User: The target is a bacterial transglycosylase SLT domain-containing protein.

Target sequence: MGLKQTNKVRRELDLEPVDHVIRPGVPNVVGGQIGRWIAMAQTILKRRGVPLSKMNAHDIAILIRHESGGNPKAVNNWDSNAAAGTPSKGLMQTIGPTFNAYKLPGHGHILNPVDNIIAGVRYAIARYGSISNVPGVRAVKAGRPYVGY

Starting minibinder: QRPGEMTSAQAVEILDELLDEHPELMSAFENDDEEASPAENAERERKFEALMALVDERHAARLRAAQ

Backbone model:
Amino acid sequence: MGLKQTNKVRRELDLEPVDHVIRPGVPNVVGGQIGRWIAMAQTILKRRGVPLSKMNAHDIAILIRHESGGNPKAVNNWDSNAAAGTPSKGLMQTIGPTFNAYKLPGHGHILNPVDNIIAGVRYAIARYGSISNVPGVRAVKAGRPYVGY
Amino acid sequence: QRPGEMTSAQAVEILDELLDEHPELMSAFENDDEEASPAENAERERKFEALMALVDERHAARLRAAQ
Repeated sequence: MGLKQTNKVRRELDLEPVDHVIRPGVPNVVGGQIGRWIAMAQTILKRRGVPLSKMNAHDIAILIRHESGGNPKAVNNWDSNAAAGTPSKGLMQTIGPTFNAYKLPGHGHILNPVDNIIAGVRYAIARYGSISNVPGVRAVKAGRPYVGY
Repeated sequence: QRPGEMTSAQAVEILDELLDEHPELMSAFENDDEEASPAENAERERKFEALMALVDERHAARLRAAQ
């Protein structure tokens, strides 16, 4: 997806435009600020015993782009989660109960970019075995529309 | 791949090195208080960017040494 199409989608969602996009390319290569947040989350998780093979950086970036557009302060106030009082929040769009179940000690701020990725990745590994197995990731890599977690 | 762009594996390797050299940096990025103030979280973010500047510097040094 090119820059023009990315900004068209962002306009439809009332999001600010971006100056560039992280393109799918060489696996495990993610640049920019999103890449730095992912690398820190991977480092923290790796030091806690999570294999890097379960948390591919490119695939995490796919989730982040489709869930929040890379906005660590994103809050979804418009769906049934929000109506139930548990809006999805942050880069990985976790709801509060999921975040609290999967956060690590010392990483308890749902809108902190690294803390949110940590919880979302741990959830995805627990449910699907790896980030690469998440339905939305598999769909995008097969050229299909994103379908979430 | 963009010129000068670090792979995720390279970034993790450098972060591991820096955290091993400076173990106190991990506590600067941790907060066990679920109600941590916005100011406390903003300080964590500023320290994170400082850490990434060190990562960028070490990556650049590795590129120079490989030439």

Model: All structures and effects on binding here are a model's predictions, presumably reasonable but not measured.

User: Binder Glu5 grazes target Val29, Val30 and Gly31, binder Ala9 has no steady partner, and binder Asp16 forms salt bridges with target Lys46 and Arg47. Estimate whether E5D/A9I/D16E improves, impairs or maintains binding.

Model: It likely maintains binding, so the start remains the parent sequence. In a shifted pose, Asp5 rests on target Val29, Ile9 stays free, and Glu16 bridges only to target Lys46. Keeping the negative charge may be what makes the longer side chain acceptable.

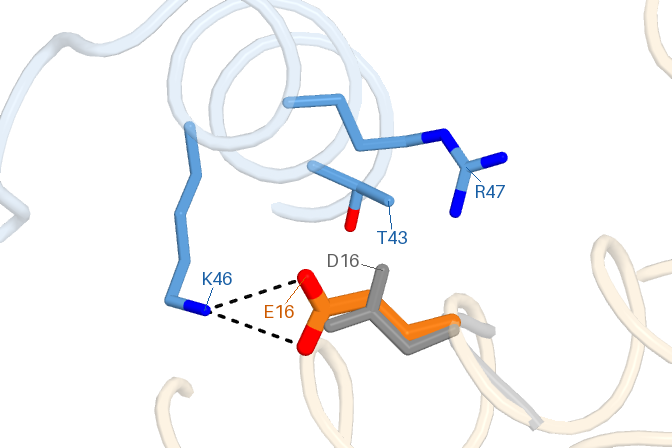
D16E, with the old side chain in gray, the new one in orange, and target Thr43, Lys46 and Arg47 in blue. Each close-up shows one of several predicted models, with close polar atoms joined by dashes; the text follows the consensus of the predictions, so the two can differ.

User: Phe48, in the binder's second helix, lies against target Arg36, Trp37, Met40 and Val114. Is F48M worth pursuing?

Model: Not for binding, which is predicted to be unchanged. Met48 keeps only target Met40 and Val114, but the binder shifts, bringing its Phe29 to target Ile44 and His107. Such gains may offset the losses.

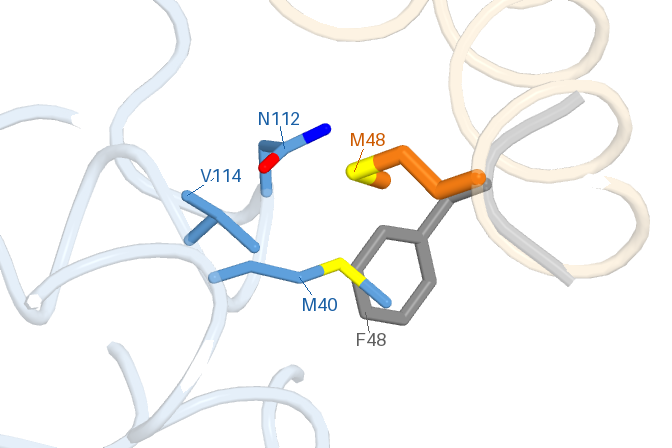
F48M beside target Met40, Asn112 and Val114, with the old binder laid onto the new pose.

User: Leu15, in the binder's first helix, sits on target Ala39, Met40 and Thr43. Is L15F expected to give the target a stronger partner than the parent sequence?

Model: No, a weaker one is predicted. Phe15 touches the same residues, while binder Phe48 loses target Arg36. The rigid ring probably fits this spot less comfortably than leucine.

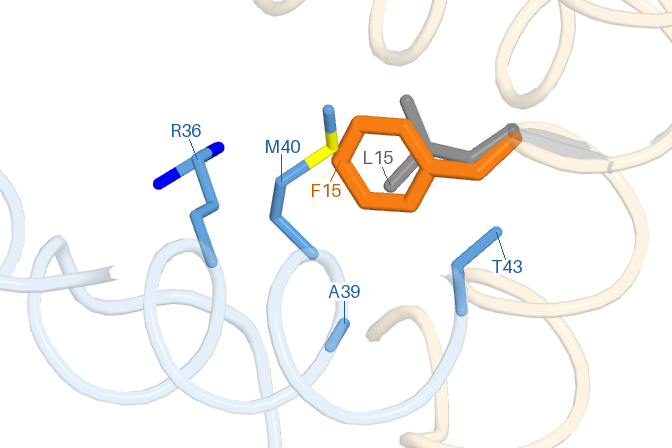
L15F beside target Arg36, Ala39, Met40 and Thr43.

User: Binder Asp16, also in the first helix, pairs with target Lys46 and Arg47. Estimate the effect of D16F.

Model: It likely impairs binding severely. No reliable pose emerges, so new contacts cannot be described. Presumably a neutral ring cannot replace a carboxylate beside two positive side chains.

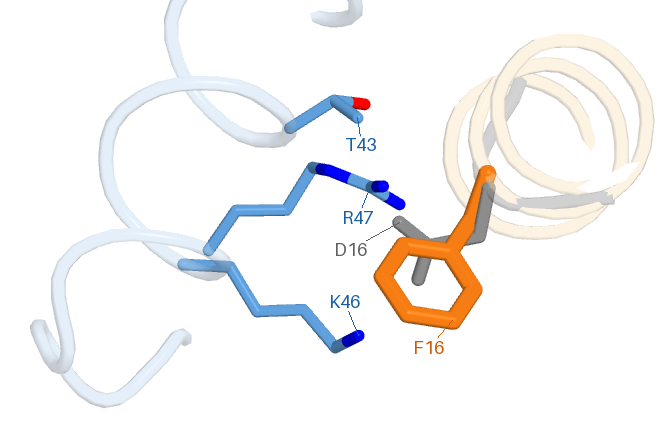
D16F laid onto the earlier design's pose, beside target Thr43, Lys46 and Arg47.

User: Back at binder Leu15, against target Ala39, Met40 and Thr43, is L15W worth pursuing?

Model: No, it is predicted to bind far worse. Trp15 loses target Ala39, and binder Phe48 and Leu51 lose target Arg36 and Met40, respectively. New contacts near the target's N-terminus do not compensate. Together with L15F, this suggests that the penalty grows with bulk.

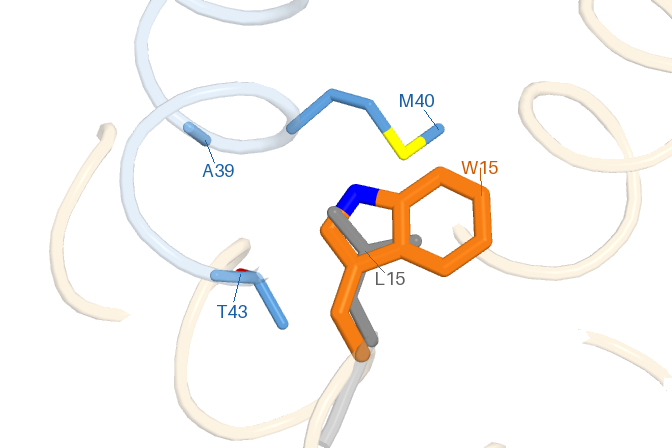
L15W beside target Ala39, Met40 and Thr43.

User: In the binder's loops, Thr7 skims target Val29, Asp32 skims target Gly106, and Glu34 pairs with target Lys103. Is T7M/D32V/E34Y predicted to make a stronger partner?

Model: No, the modelled partner is weaker. Met7 meets target Val30, Val32 brushes target Leu111 through Pro113, and Tyr34 lies on target Lys73 and Leu111. The pose moves and binder Arg44 loses its salt bridge to target Asp115, which may contribute, though no single swap can be blamed.

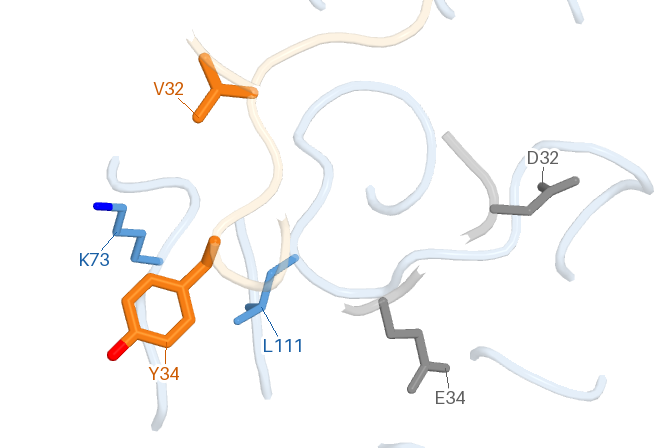
E34Y and D32V with target Lys73 and Leu111.

User: Estimate the effect of E34K, which reverses the binder charge paired with target Lys103.

Model: It likely maintains binding. Lys34 finds no lasting partner, while binder Ala36 settles on target His109. The original salt bridge seems dispensable, as exposed ion pairs often are.

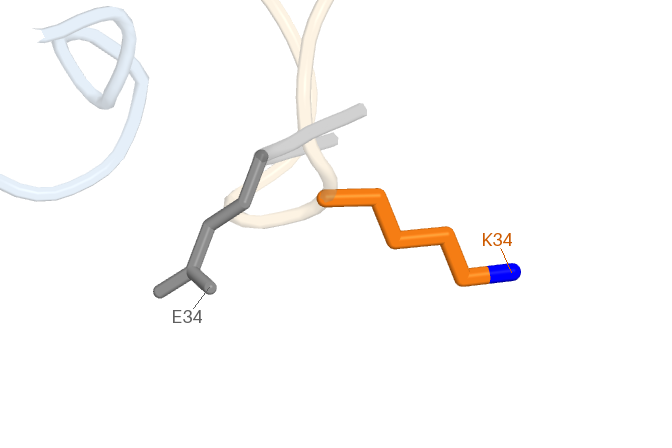
E34K, with no target residue close enough to be drawn.

User: Binder Thr7 grazes target Val29, binder Phe48 covers target Arg36, Trp37, Met40 and Val114, and binder Leu51 touches target Met40. Is T7P/F48Y/L51F worth pursuing?

Model: No, predicted binding is far worse. Pro7 only brushes target Val30. Tyr48 hydrogen-bonds to target Asn112 but leaves Arg36 and Trp37, and Phe51 has no steady contact. Disturbed packing along the second helix is a plausible cause, but the swaps are not separated here.

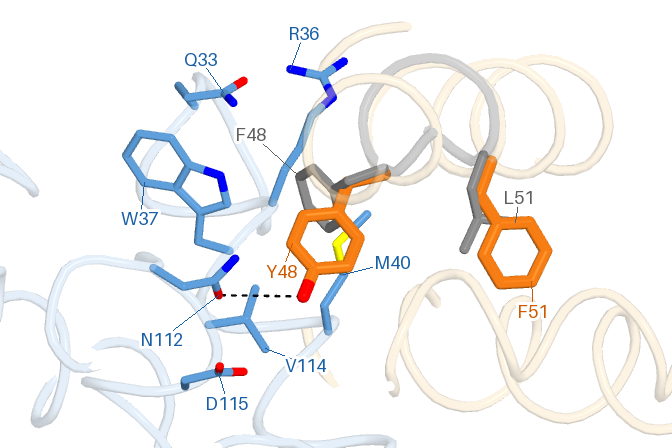
F48Y and L51F with target residues including Arg36, Trp37, Met40 and Asn112.

User: Ala28, in the loop between the binder's helices, has no regular target contact. Would you expect A28T to make a stronger partner?

Model: Yes, a stronger one is predicted, and this design becomes the parent sequence. Thr28 has no steady contact either, so local contacts do not explain the gain. The effect may be indirect: binder Gln1 and Glu5 now lie on target Val30, and binder Met6 forms a backbone hydrogen bond with target Asn28.

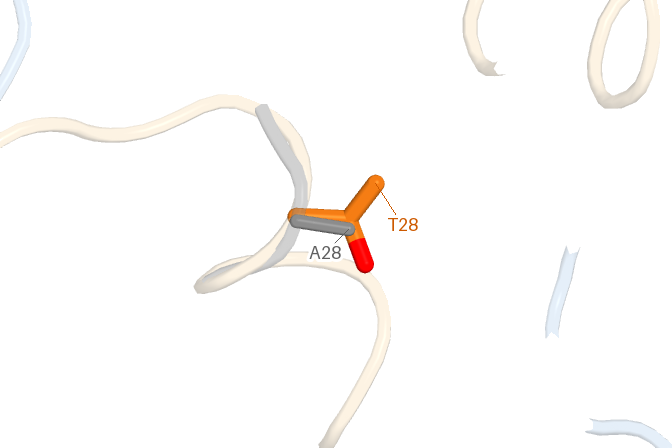
A28T, with no target residue near enough to be shown.

User: Its neighbour, binder Ser27, also lacks a steady partner. Estimate what S27P does to binding.

Model: It likely improves binding, and the swap joins A28T in the parent sequence. Pro27 rests on target Met40. As the pose shifts, binder Val12 gains target Thr43, binder Met26 meets target Ile44, and binder Asp16 adds a backbone hydrogen bond to target Arg47, while the recent N-terminal contacts disappear. Proline may help by both adding nonpolar surface and stiffening the loop.

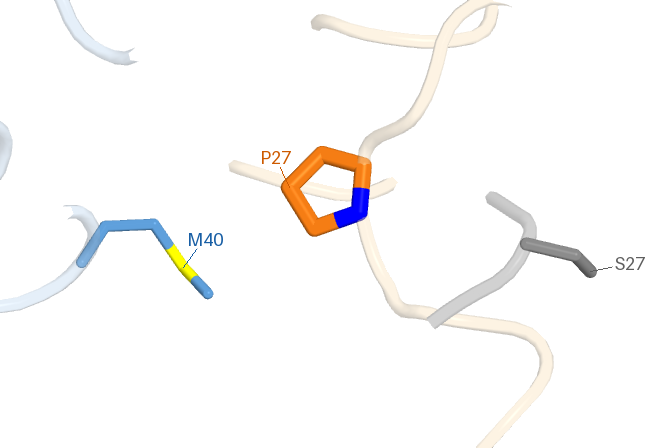
S27P beside target Met40.

User: Binder Met6 grazes target Val29. Binder Phe29 bonds backbone to backbone with target Gly106 and lies on target His109 and Asn112, while binder Phe48 covers target Arg36, Trp37 and Met40. Is M6A/F29I/F48I worth pursuing?

Model: No, it is expected to bind worse. In an altered pose, Ala6 is disengaged, Ile29 keeps only target Gly106, and Ile48 reaches only target Val114. Short, branched side chains may cover these surfaces poorly, though each swap's share is unknown.

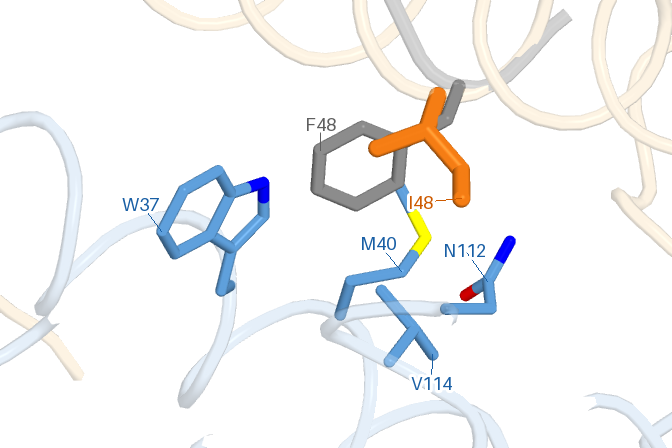
F48I with target Trp37, Met40, Asn112 and Val114.

User: Met26, in the binder's central loop, leans on target Ile44. Does M26L give a stronger predicted partner?

Model: No, an equivalent one is predicted. Leu26 also leans on target Ile44, so either nonpolar side chain seems adequate. The parent sequence keeps methionine.

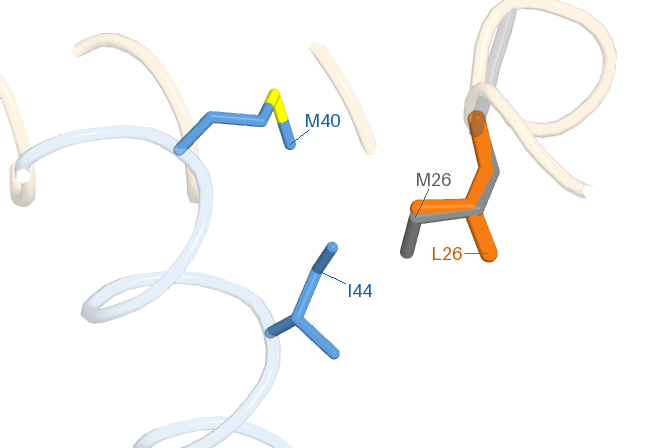
M26L beside target Met40 and Ile44.

User: Val12, in the binder's first helix, nestles against target Gln42, Thr43 and Leu52. Estimate the effect of V12L.

Model: It likely impairs binding. Leu12 loses target Thr43, and in the shifted pose binder Leu19 leaves target Arg47 and binder Glu5 leaves target Val29. The longer side chain may nudge the helix out of place.

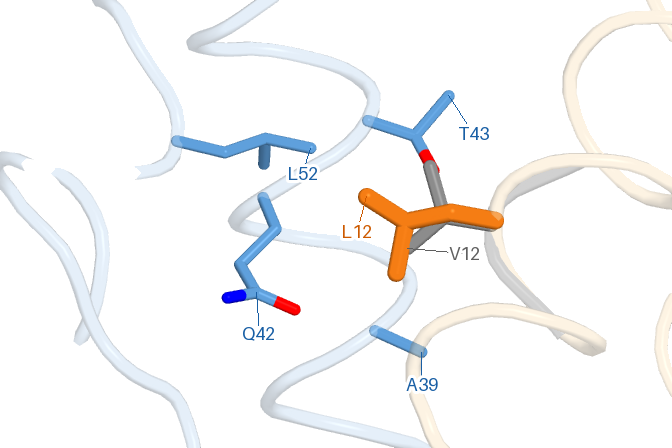
V12L with target Ala39, Gln42, Thr43 and Leu52.

User: Glu5, near the binder's N-terminus, touches target Val29. Is E5Y worth pursuing?

Model: Not for binding, which is modelled as about the same. The pose adjusts and Tyr5 hydrogen-bonds to target His20 instead, apparently an even trade.

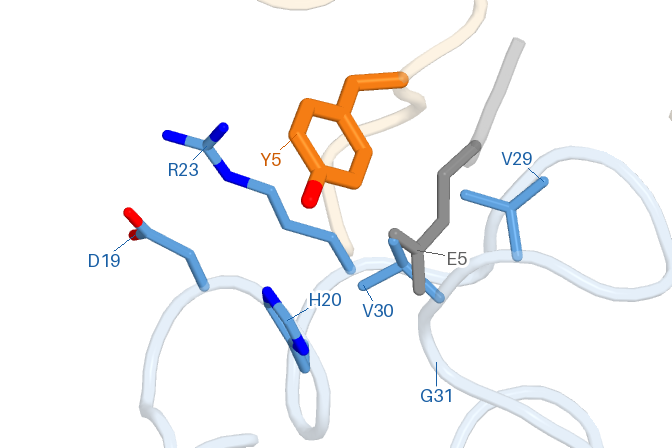
E5Y with target residues including His20, Arg23 and Val29.

User: Binder Phe29 contacts target Gly106, His109 and Asn112. In the binder's second helix, Arg44 hydrogen-bonds to target Asn112 and pairs with target Asp115, and Asp56 pairs with target Arg36. Is F29Y/R44W/D56W expected to make a stronger partner?

Model: Yes, a stronger one is predicted, and all three swaps enter the parent sequence. Tyr29 keeps the old contacts and adds a hydrogen bond to target Asn112, while Trp44 lies across target Asn112 and Val114. Trp56 has no steady partner, but in the shifted pose binder Glu49 takes over the bridge to target Arg36. Aromatic packing and hydrogen bonding around target Asn112 may explain the gain, though no swap is isolated.

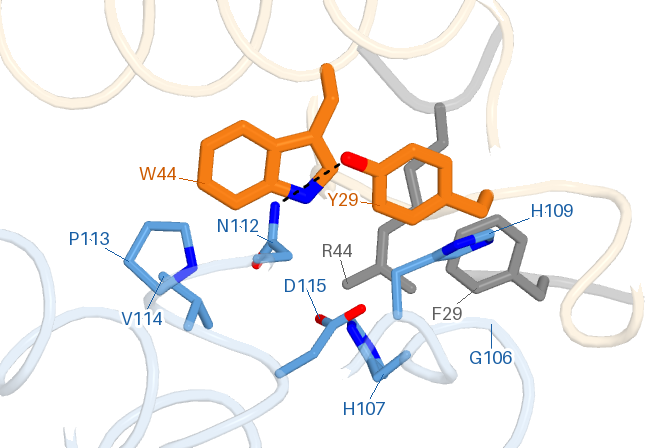
F29Y and R44W with target residues including Gly106, His109, Asn112 and Val114.

User: Binder Asn31 makes a backbone hydrogen bond to target His109, binder Asp33 skims target Lys103, and binder Phe48 covers target Arg36, Trp37 and Met40. Estimate the effect of N31F/D33E/F48L.

Model: It likely maintains binding. Phe31 only brushes target His109, Glu33 is unengaged, and Leu48 retains just target Met40. Possibly in compensation, binder Trp44 reaches target Pro113, and binder Thr28 trades packing against target Gly106 for a hydrogen bond to it.

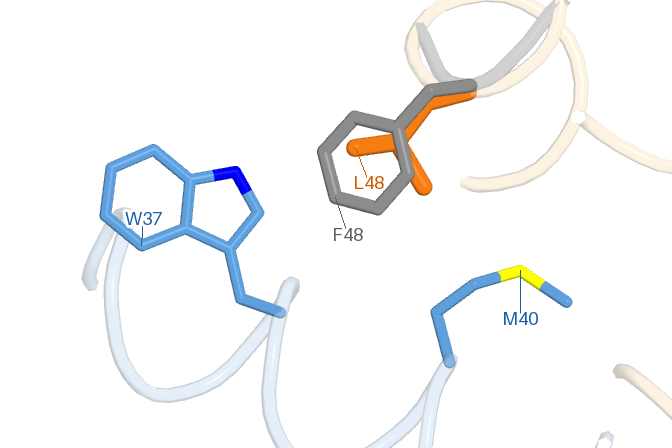
F48L beside target Trp37 and Met40.

User: Glu35, in the binder's central loop, makes glancing contact with target His109. Is E35Q worth pursuing?

Model: Not for binding; the prediction is essentially unchanged. Gln35 touches that histidine just as lightly, so the charge appears to matter little.

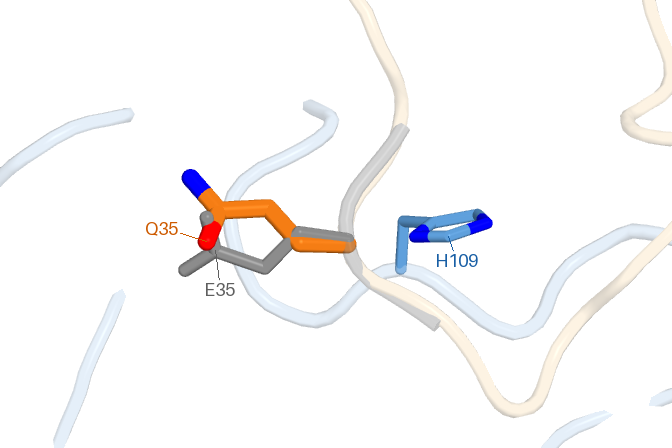
E35Q near target His109.

User: With binder Phe48 still on target Arg36, Trp37 and Met40, would you expect F48Y alone to make a stronger partner?

Model: No, the modelled partner is equivalent. Tyr48 keeps target Trp37 and Met40. The pose moves, binder Glu49 loses target Arg36, and binder Met6 gains a backbone bond with target Val30. The large penalty of T7P/F48Y/L51F may therefore reflect its other swaps or its different parent sequence.

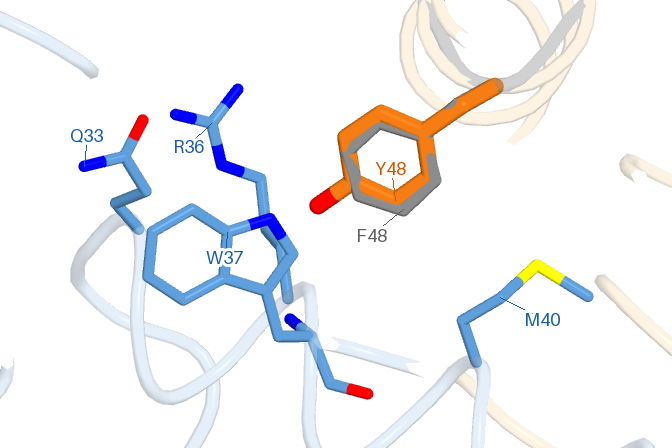
F48Y with target Gln33, Arg36, Trp37 and Met40.

User: Binder Gln1 has no steady contact, binder Ser8 grazes target Gln42 and Ala57 from the first helix, and binder Thr28 now rests on target Gly106. Estimate the effect of Q1S/S8H/T28L.

Model: It likely maintains binding, so the parent sequence stands. Ser1 stays free, His8 spreads over target Asn28, Val29, Val30, Gly35, Ile38 and Ala57, and Leu28 touches target Gly106 and His107. The contacts do not explain why this extra packing brings no predicted gain.

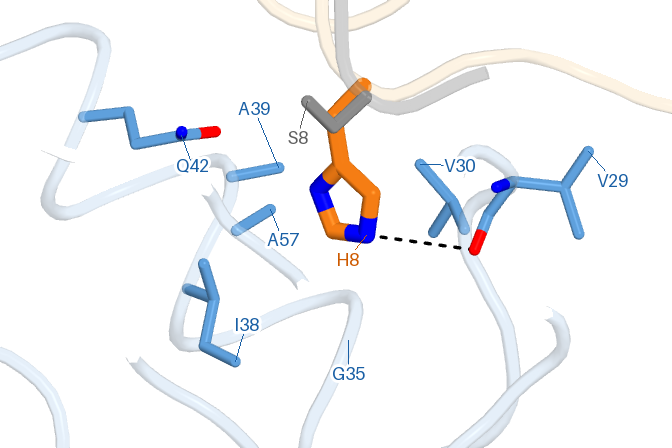
S8H with target residues including Val29, Val30, Gly35, Ile38 and Ala57.

User: Which design is best overall?

Model: The one carrying S27P/A28T/F29Y/R44W/D56W. It is predicted to bind far better than the start, with a confidently modelled interface.

Final sequence: QRPGEMTSAQAVEILDELLDEHPELMPTYENDDEEASPAENAEWERKFEALMALVWERHAARLRAAQ

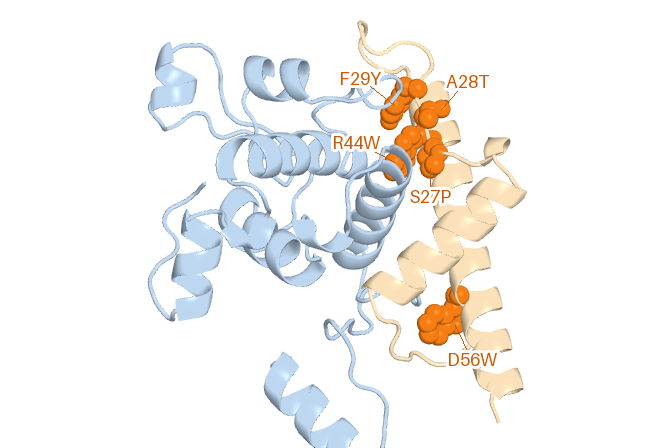
The final complex, with the target in pale blue, the binder in pale orange, and side chains that differ from the start as orange spheres.

User: What does this target want from a binder?

Model: On the binder's first helix, the predictions favor modest nonpolar side chains, Val12 and Leu15, against the target surface formed by Ala39, Met40, Gln42, Thr43 and Leu52. They also favor an acid at binder position 16, facing target Lys46 and Arg47, with binder Leu19 and Asp20 engaging that arginine too.

Target Met40 is a hub for nonpolar packing, met by binder Leu15, Pro27, Phe48, Leu51 and Met52. Position 48 tolerates methionine, tyrosine and, alongside other swaps, leucine. Binder position 26 can cover target Ile44 with methionine or leucine.

In the binder's central loop, Pro27 and Thr28 each improve predicted binding. Binder Tyr29, Asn31 and Asp32 hydrogen-bond to the target loop from Gly106 to Asn112, and binder Trp44 covers target Asn112 and Val114. Tyr29 and Trp44 are supported only as a set with Trp56.

The predictions argue against aromatic bulk at binder position 15, phenylalanine in place of the acid at 16, leucine at 12 and, less certainly, isoleucines at 29 and 48. They show little to gain from changing the charge at binder position 34 or 35, or from added contact for its own sake.